Engineer: The site includes the very first residue of the target, its N-terminal methionine. The target is bacterial SsrA-binding protein, with this sequence: MNVYAENKKALHEFEVQETLEAGIELLGIEVKSVRSHKISLVGSYIFPRHGEVWLVGATIAPYQPNNTPKDYEQTRERKILLRKQEIQYLIGKFSTKGLTLLPLRVYNKNNRIKLLIAVARKFKKHDKRERMKERETHRTVERTLKEI

The starting antibody Fv, numbered sequentially along each chain, is: VH: EVQLQQSGPELVQPGASVKISCKTSGYNFKYLVMHWVKQSHGKSLEWIGGIDIFTGEISYKQSFKDKATLTVDKSSSTAYMELNSLTSEDSAVYYCATFFFAYWGQGTLVTVSA VL: DILLTQSPAILSVSPGERVSFSCRASQSVDHVLHWFQQRINGSPRLLIEYTSKLESGIPSRFSGSGSGTDFTLTINSVESEDIADYYCQQGSSDTPTFGSGTKLEIK

The two are predicted to dock like this:
């Protein structure tokens, strides 16, 4: 199977309103790790910073620990590869009260490692229902994946 | 809470086909990867294949490539596995599972009569 | 395919005893090794993912360790509800495989 990681708690705890497909800026040594399913999205989230969007808290274990630089950090922040317009869109959604940005899955598409990002709302009885008076149309944005 | 509800037991004749259903509730079906697993009596679990419902991509273990066919019906949140040309070697319990086997259906017993 | 060999095939212990289950892989699976419990007439139940991460709702008496090709599931103090078959499963390749299983019996 060409799905390397899934965020099961994110999908259990949140209502997904919208998704975007993105790339991840990976180190060469991380590409092999990801394709060997050595990536975890547990506790991870998406965070905008200084005009870019970052995957924070994801763990990528070394493919060959003895051949990995000593200063490699498994939980290092990783830049998400999106079109400029998509970045601006996500920044706007991040600034919206009650919404959060989450990674849903890491997978292979056409021999490229991709990240599916959700714009989601954690379930809360009153506040969630008021903001969800009319549901937004669910969509997927297709993009060319950039390899590292 | 994610639940996977499978169709009931099947007693079938050799050479026939059977279609097992796996209905998902408590979760957003379109983002799942649904796996199927065979467990013969007194034997270990054997992965048959999986369908990525989001991308539509289907993968089979080589030994099941000509035996099993995986499909989905998104409108009913139901995944299906069809087994063709049944023999006594196909008698087993069949499971659906999702989230890298974190959630399992209750199993479907298929018995192929001699 | 990556072969997972579990030993012994059967463990028979008294309540309260510590028990360990062994799983060996035919090639390195790094940390991508998971453990399942299957009670009689039940579906498999995920206990531990990625070698040592305890699944939510699983009692703390369960733990896992190992890396590469050698992995261990441990129950610190066995209880009667732990009567089951136990399987390891590797997810490091695109073709997941399961171990041969170990049956736990309680005297």
């Amino acid at each position: 199977m060409n799905v390397y990681a899934e965020n099961k708690k994110a999908l259990h705890e949140f209502e997904v309103q919208e998704t975007l497909e993105a790339g991840i800026e990976l180190l060469g040594i991380e590409v092999k790790s990801v394709r060997s399913h050595k990536i975890s999205l547990v506790g991870s989230y998406i965070f905008p910073r200084h005009g870019e969007v970052w995957l924070v808290g994801a763990t990528i274990a070394p493919y060959q620990p003895n051949n990995t630089p000593k200063d490699y950090e498994q939980t290092r922040e990783r830049k998400i590869l999106l079109r400029k317009q998509e970045i601006q869109y996500l920044i706007g959604k991040f600034s919206t009260k009650g919404l959060t940005l989450l990674p849903l899955r890491v997978y292979n598409k056409n021999n490229r490692i991709k990240l599916l990002i959700a714009v989601a709302r954690k379930f809360k009885k009153h506040d969630k229902r008021e903001r969800m008076k009319e549901r937004e149309t669910h969509r997927t944005v297709e993009r060319t994946l950039k390899e590292i | 809470e994610v639940q996977l509800q499978q169709s009931g037991p099947e007693l079938v004749q050799p050479g026939a086909s059977v279609k097992i259903s796996c209905k998902t509730s408590g979760y957003n079906f379109k983002y799942l990867v649904m796996h199927w697993v065979k467990q013969s009596h007194g034997k270990s679990l054997e992965w048959i294949g999986g369908i990525d419902i989001f991308t539509g991509e289907i993968s089979y273990k080589q030994s099941f490539k000509d035996k099993a066919t995986l499909t989905v019906d998104k409108s009913s949140s139901t995944a299906y596995m069809e087994l063709n040309s049944l023999t006594s070697e196909d008698s087993a319990v069949y499971y659906c599972a999702t989230f890298f086997f974190a959630y399992w259906g209750q199993g479907t017993l298929v018995t192929v009569s001699a | 395919d990556i072969l997972l060999t579990q030993s012994p095939a059967i463990l028979s212990v008294s309540p309260g005893e510590r028990v360990s289950f062994s799983c060996r892989a035919s090639q390195s699976v790094d940390h991508v090794l998971h453990w399942f419990q299957q009670r009689i007439n039940g579906s498999p139940r995920l206990l531990i993912e990625y070698t040592s991460k305890l699944e939510s709702g699983i009692p703390s008496r369960f733990s896992g360790s190992g890396s590469g090709t050698d992995f261990t599931l441990t129950i610190n103090s066995v209880e009667s509800e732990d009567i089951a078959d136990y399987y390891c499963q590797q997810g490091s390749s695109d073709t997941p495989t399961f171990g041969s299983g170990t049956k736990l019996e309680i005297k």

Analyst: All the structures and binding effects we discuss are computed, not measured.

Engineer: The first trial is heavy Y27->V + heavy T55->F + light S93->V + light D94->E. On the target, Y27 touches L11, T55 touches Y107, S93 grazes H37, and D94 hydrogen-bonds to M1 and H37. Does affinity improve?

Analyst: No, predicted affinity drops sharply, and no reliable pose emerges. The longer glutamate may disturb D94's hydrogen bonds, but any of the four substitutions could be responsible.

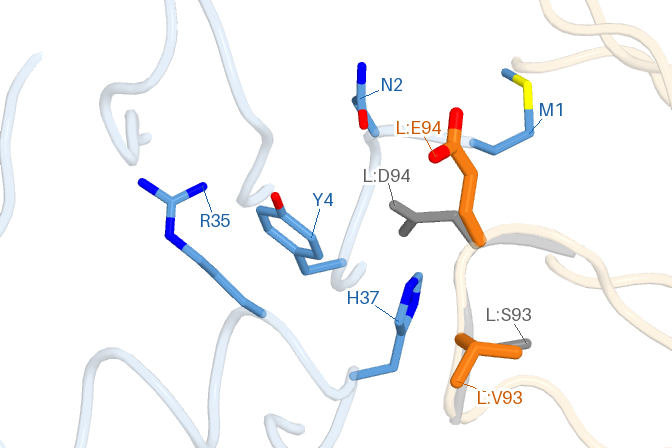
Light D94->E and S93->V on the earlier pose near target M1, N2 and H37, with old side chains gray, new ones orange and target residues blue. Each close-up shows one of several predicted models, with close polar atoms joined by dashes; the text goes by what most predictions agree on, which may be fewer bonds.

Engineer: Light S92 only brushes target R35, S36 and H37. What does S92->Y do to binding?

Analyst: It leaves predicted binding about unchanged. The tyrosine rests on S36 and hydrogen-bonds to target Y63, but heavy-chain contacts with M1 and Y107 disappear, perhaps cancelling the gain. We keep serine.

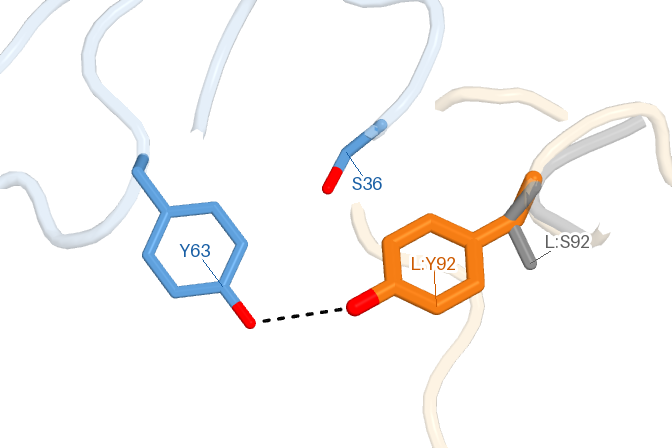
Light S92->Y with target S36 and Y63.

Engineer: With heavy Y27->F, at the ring touching target L11, would the binder lose grip?

Analyst: No, its modelled grip stays about the same. F27 has no lasting target contact, suggesting that the tyrosine's touch on L11 matters little. It isn't adopted.

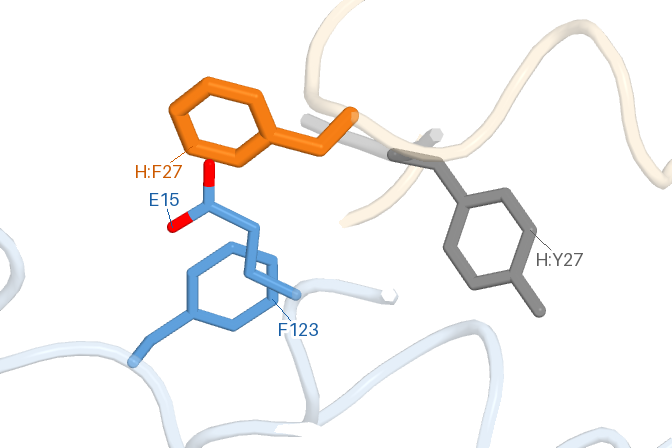
Heavy Y27->F with target E15 and F123.

Engineer: Take heavy V33->Y + heavy F54->W + heavy A102->W + light D30->I. The old residues meet target V3, L116, K8 (faintly) and K38, respectively. Is affinity higher?

Analyst: No, computed affinity falls steeply, with no trustworthy pose. Three larger rings may crowd the interface, and isoleucine cannot keep D30's salt bridge to K38. These effects can't be separated.

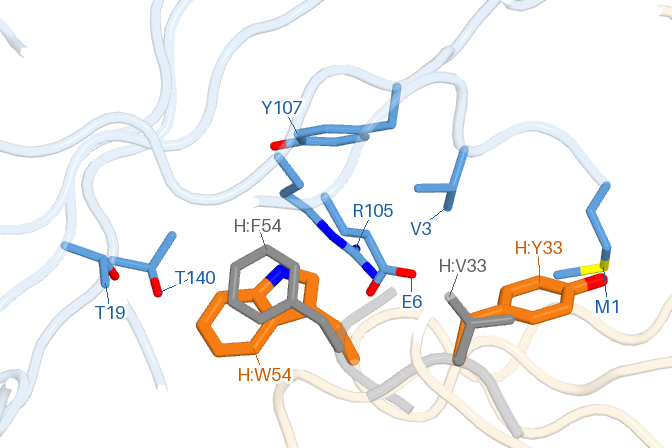
Heavy F54->W and V33->Y on the earlier pose near target V3, R105 and Y107.

Engineer: Heavy F99, in CDR-H3, lies against target E6, K8 and L11. Explain what F99->L does.

Analyst: It enhances predicted binding, and this becomes the working design. Leucine keeps K8 and L11 but releases E6. The pose shifts, and heavy V2 gains a backbone hydrogen bond to target H12. A smaller hydrophobic side chain may let the binder settle more comfortably against this helix.

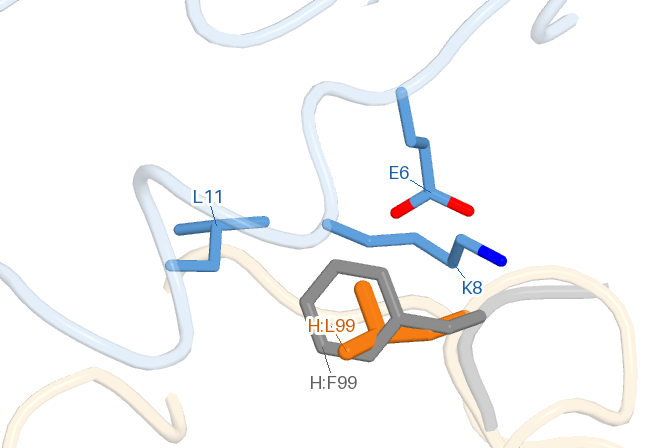
Heavy F99->L with target E6, K8 and L11.

Engineer: Now heavy N28->M + heavy F100->E + light S92->L + light T95->P. N28 hydrogen-bonds to the target backbone at L11, F14 and V16, and F100 covers V3, A5 and E6. S92 skims S36 and H37, while T95 has no stable contact. Would the grip loosen?

Analyst: Yes, it is predicted to loosen. M28 merely grazes L11, E100 sits near the like-charged E6, L92 skims S36, and P95 stays clear. Methionine lacks asparagine's hydrogen-bonding amide, a plausible cost, though not one tested alone.

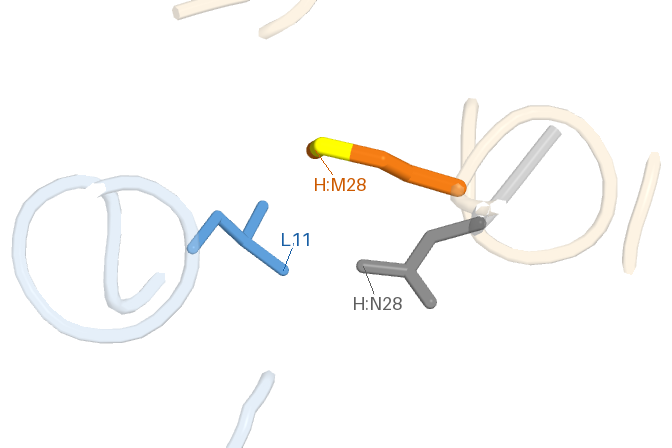
Heavy N28->M with target L11.

Engineer: Does heavy F100->E + light G91->T raise affinity? F100 still covers target V3, A5 and E6, and G91 just reaches H37.

Analyst: Yes, predicted affinity improves, and both enter the working design. E100 lies against E6 and hydrogen-bonds to its backbone, while T91 still only grazes H37. In the shifted pose, heavy F54 gains target Y107 and heavy E57 leans on N2. The hydrogen bond may offset having two acids close together, but neither substitution can claim sole credit.

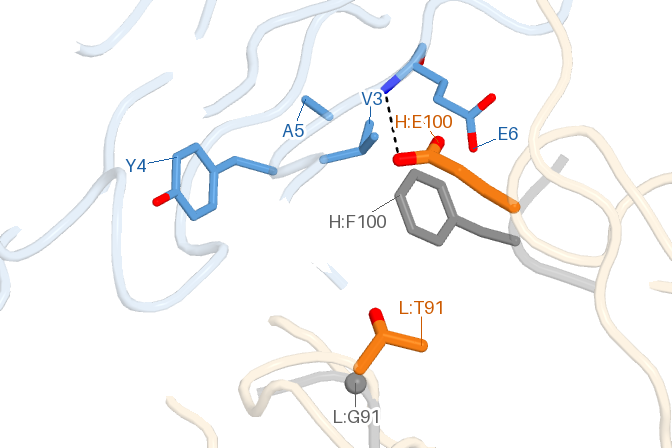
Heavy F100->E and light G91->T with target V3, Y4, A5 and E6.

Engineer: What about heavy I51->V + light S93->T, which brush target M1 and H37, respectively?

Analyst: Modelled binding is essentially unchanged. Both contacts stay faint, as one might expect of conservative swaps at the margins. Neither is kept.

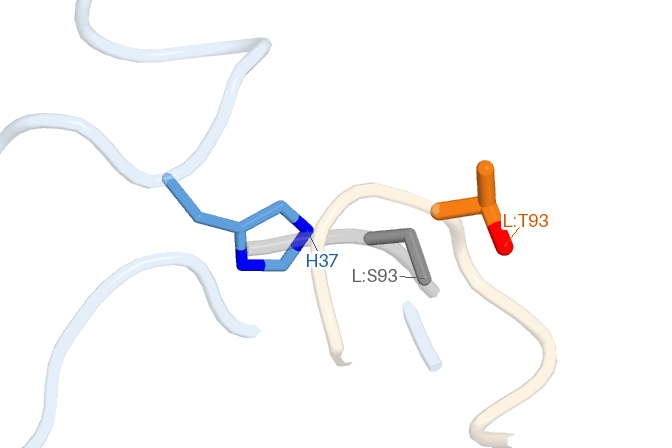
Light S93->T with target H37.

Engineer: Consider N28->M + I53->P + F54->V + T55->D, all heavy. N28 has its hydrogen bonds to the target backbone, and I53 has no settled contact. F54 lies against R105, Y107 and L116, and T55 skims the first two. Would this lose grip?

Analyst: Yes, the computed grip is far weaker, and the binder can't be placed with confidence. Losing N28's amide is again a suspect, as is proline constraining CDR-H2.

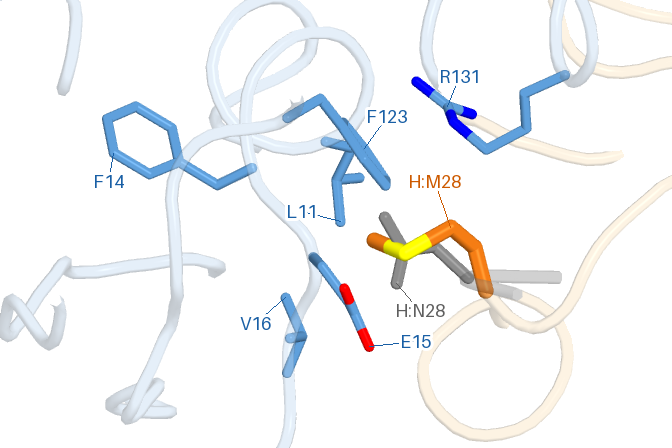
Heavy N28->M with target L11, F14 and V16.

Engineer: Heavy T55 skims target R105 and Y107, and light V32 touches K38. Does heavy T55->K + light V32->N improve affinity?

Analyst: No, predicted affinity drops a long way. K55 reaches Y107 and hydrogen-bonds to the backbone of N108, but the pose moves, heavy F54 loses R105 and Y107, and N32 only brushes S36 and H37. Lysine may be unwelcome near the target's R105 and K109, or the lost valine contact may matter.

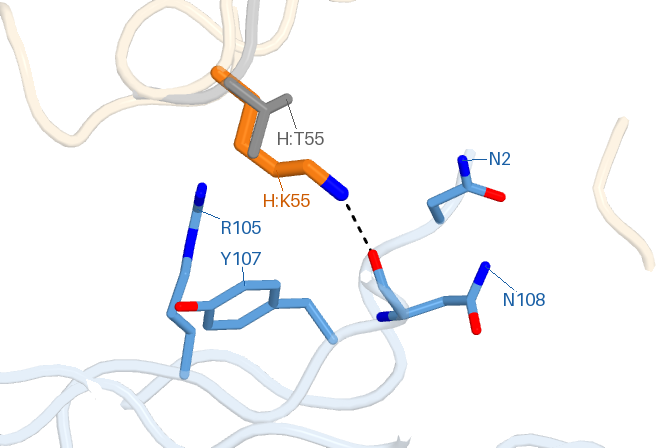
Heavy T55->K with target R105, Y107 and N108.

Engineer: Heavy S59 sits against target M1. How does S59->R affect binding?

Analyst: It impairs predicted binding. Arginine still touches M1, but the pose shifts and heavy-chain contacts with V3, H12 and R105 are lost. Its bulk or charge probably fits poorly beside the target's N-terminus.

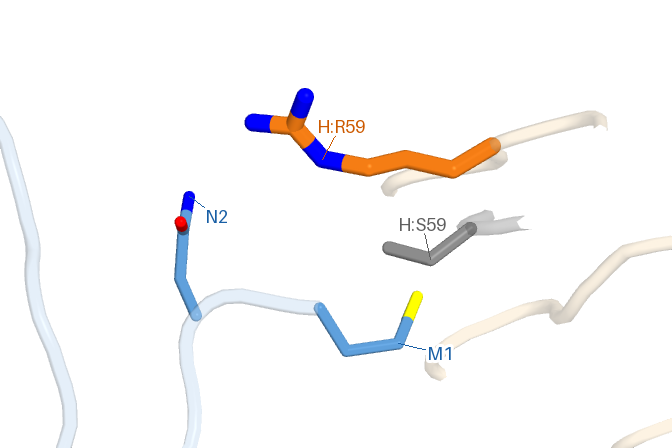
Heavy S59->R with target M1 and N2.

Engineer: Heavy D52 forms a salt bridge with target R105. Would D52->F lose grip?

Analyst: Yes, its modelled grip loosens greatly. The ring contacts M1, V3 and Y107, but the salt bridge is gone, and heavy F54 slips off R105 as the pose moves. With these neighbors, hydrophobic contact apparently cannot make up for the missing charge.

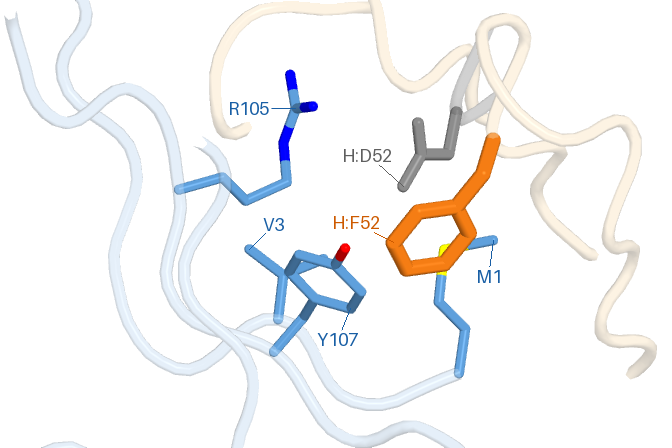
Heavy D52->F with target M1, V3, R105 and Y107.

Engineer: Next is heavy D52->F + heavy F54->V + heavy T55->D + light S92->F. D52 pairs with target R105, F54 covers R105, Y107 and L116, T55 grazes R105 and Y107, and S92 grazes S36 and H37. Is affinity better?

Analyst: Yes, predicted affinity improves, and all four join the working design. The pose shifts, with F52 against M1, V3 and R105, and V54 just reaching T19. D55 makes a salt bridge with target K109, while F92 rests on S36 and forms a backbone hydrogen bond with H37. Since D52->F alone does badly, context matters. Perhaps valine makes room for the ring while D55 restores an acid facing this basic patch.

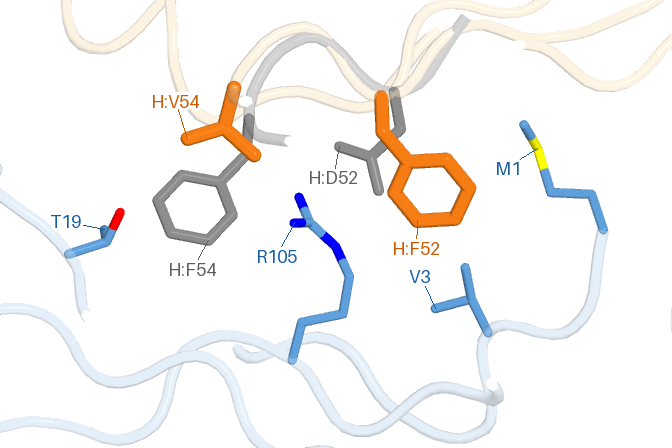
Heavy D52->F and F54->V with target M1, V3, T19 and R105.

Engineer: Heavy Y31 touches target V16 and T19 and hydrogen-bonds with Q17 and R105. Heavy L32 brushes L11 and R105. What does Y31->H + L32->P do?

Analyst: It severely impairs computed binding, leaving no dependable pose. Histidine may not match tyrosine's reach, and proline may distort CDR-H1, but their shares are unknown.

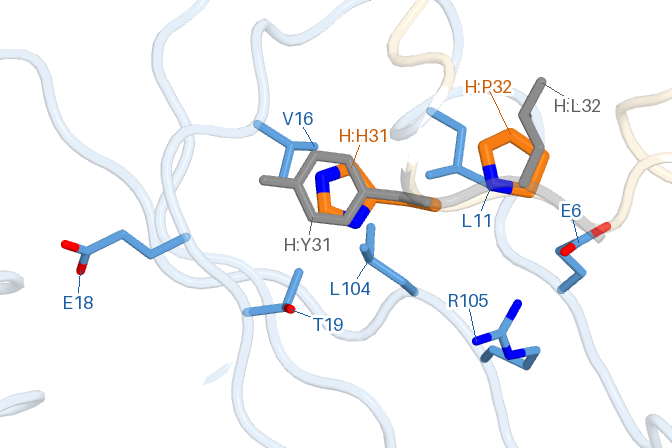
Heavy Y31->H and L32->P on the earlier pose near target V16, T19 and R105.

Engineer: Heavy F52 contacts target M1, V3 and R105, and light H31 contacts H37 and K38. Would heavy F52->I + light H31->D lose grip?

Analyst: Yes, the predicted grip is much looser. I52 keeps only V3, D31 has no lasting contact, and the salt bridge from heavy D55 to K109 goes too. Either ring, or both, may help hold the pose.

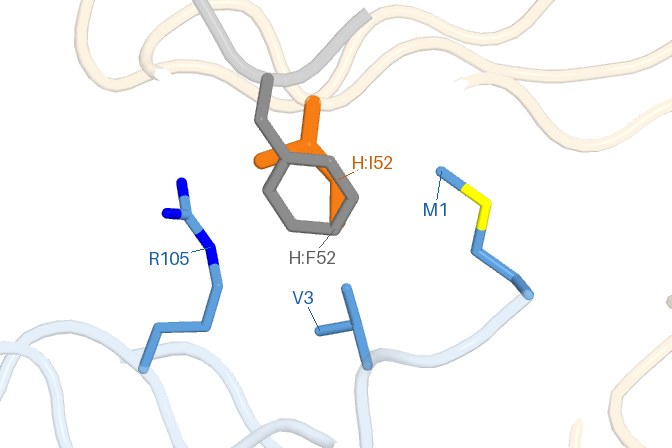
Heavy F52->I with target M1, V3 and R105.

Engineer: Which design comes out best overall?

Analyst: The one with heavy D52->F + F54->V + T55->D + F99->L + F100->E and light G91->T + S92->F. It is predicted to bind far better than the start, with a confidently modelled interface: VH: EVQLQQSGPELVQPGASVKISCKTSGYNFKYLVMHWVKQSHGKSLEWIGGIFIVDGEISYKQSFKDKATLTVDKSSSTAYMELNSLTSEDSAVYYCATLEFAYWGQGTLVTVSA VL: DILLTQSPAILSVSPGERVSFSCRASQSVDHVLHWFQQRINGSPRLLIEYTSKLESGIPSRFSGSGSGTDFTLTINSVESEDIADYYCQQTFSDTPTFGSGTKLEIK

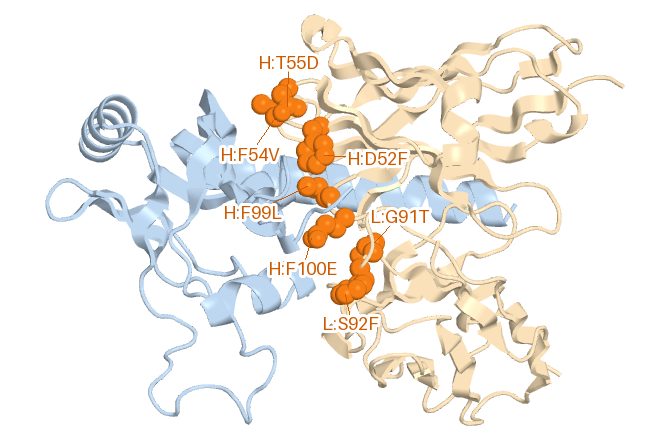
The final complex, with the target pale blue, the binder pale orange and the side chains that differ from the start as orange spheres.

Engineer: So what does this target want from a binder?

Analyst: The predictions favor acids facing its lysines: light E49 and E55 at K8, light D30 at K38, and heavy D55 at K109. Target M1 is surrounded by heavy V33, W47, F52 and S59, with light D94 hydrogen-bonding to its backbone. The ring at heavy 52 is favored only alongside its accompanying substitutions.

Heavy 99 prefers leucine to phenylalanine. Heavy E100, adopted with light T91, offers a backbone hydrogen bond to target E6 despite their like charges. Heavy N28 and Y31 hydrogen-bond to the target backbone between L11 and Q17, while light H31, V32 and F92 cover S36 to K38.

The predictions argue against arginine at heavy 59 and against removing the acid at heavy 52 on its own. More tentatively, since these appear only in combinations, avoid lysine at heavy 55, prolines in CDR-H1 or CDR-H2, several bulky additions at once, and the loss of heavy N28's amide.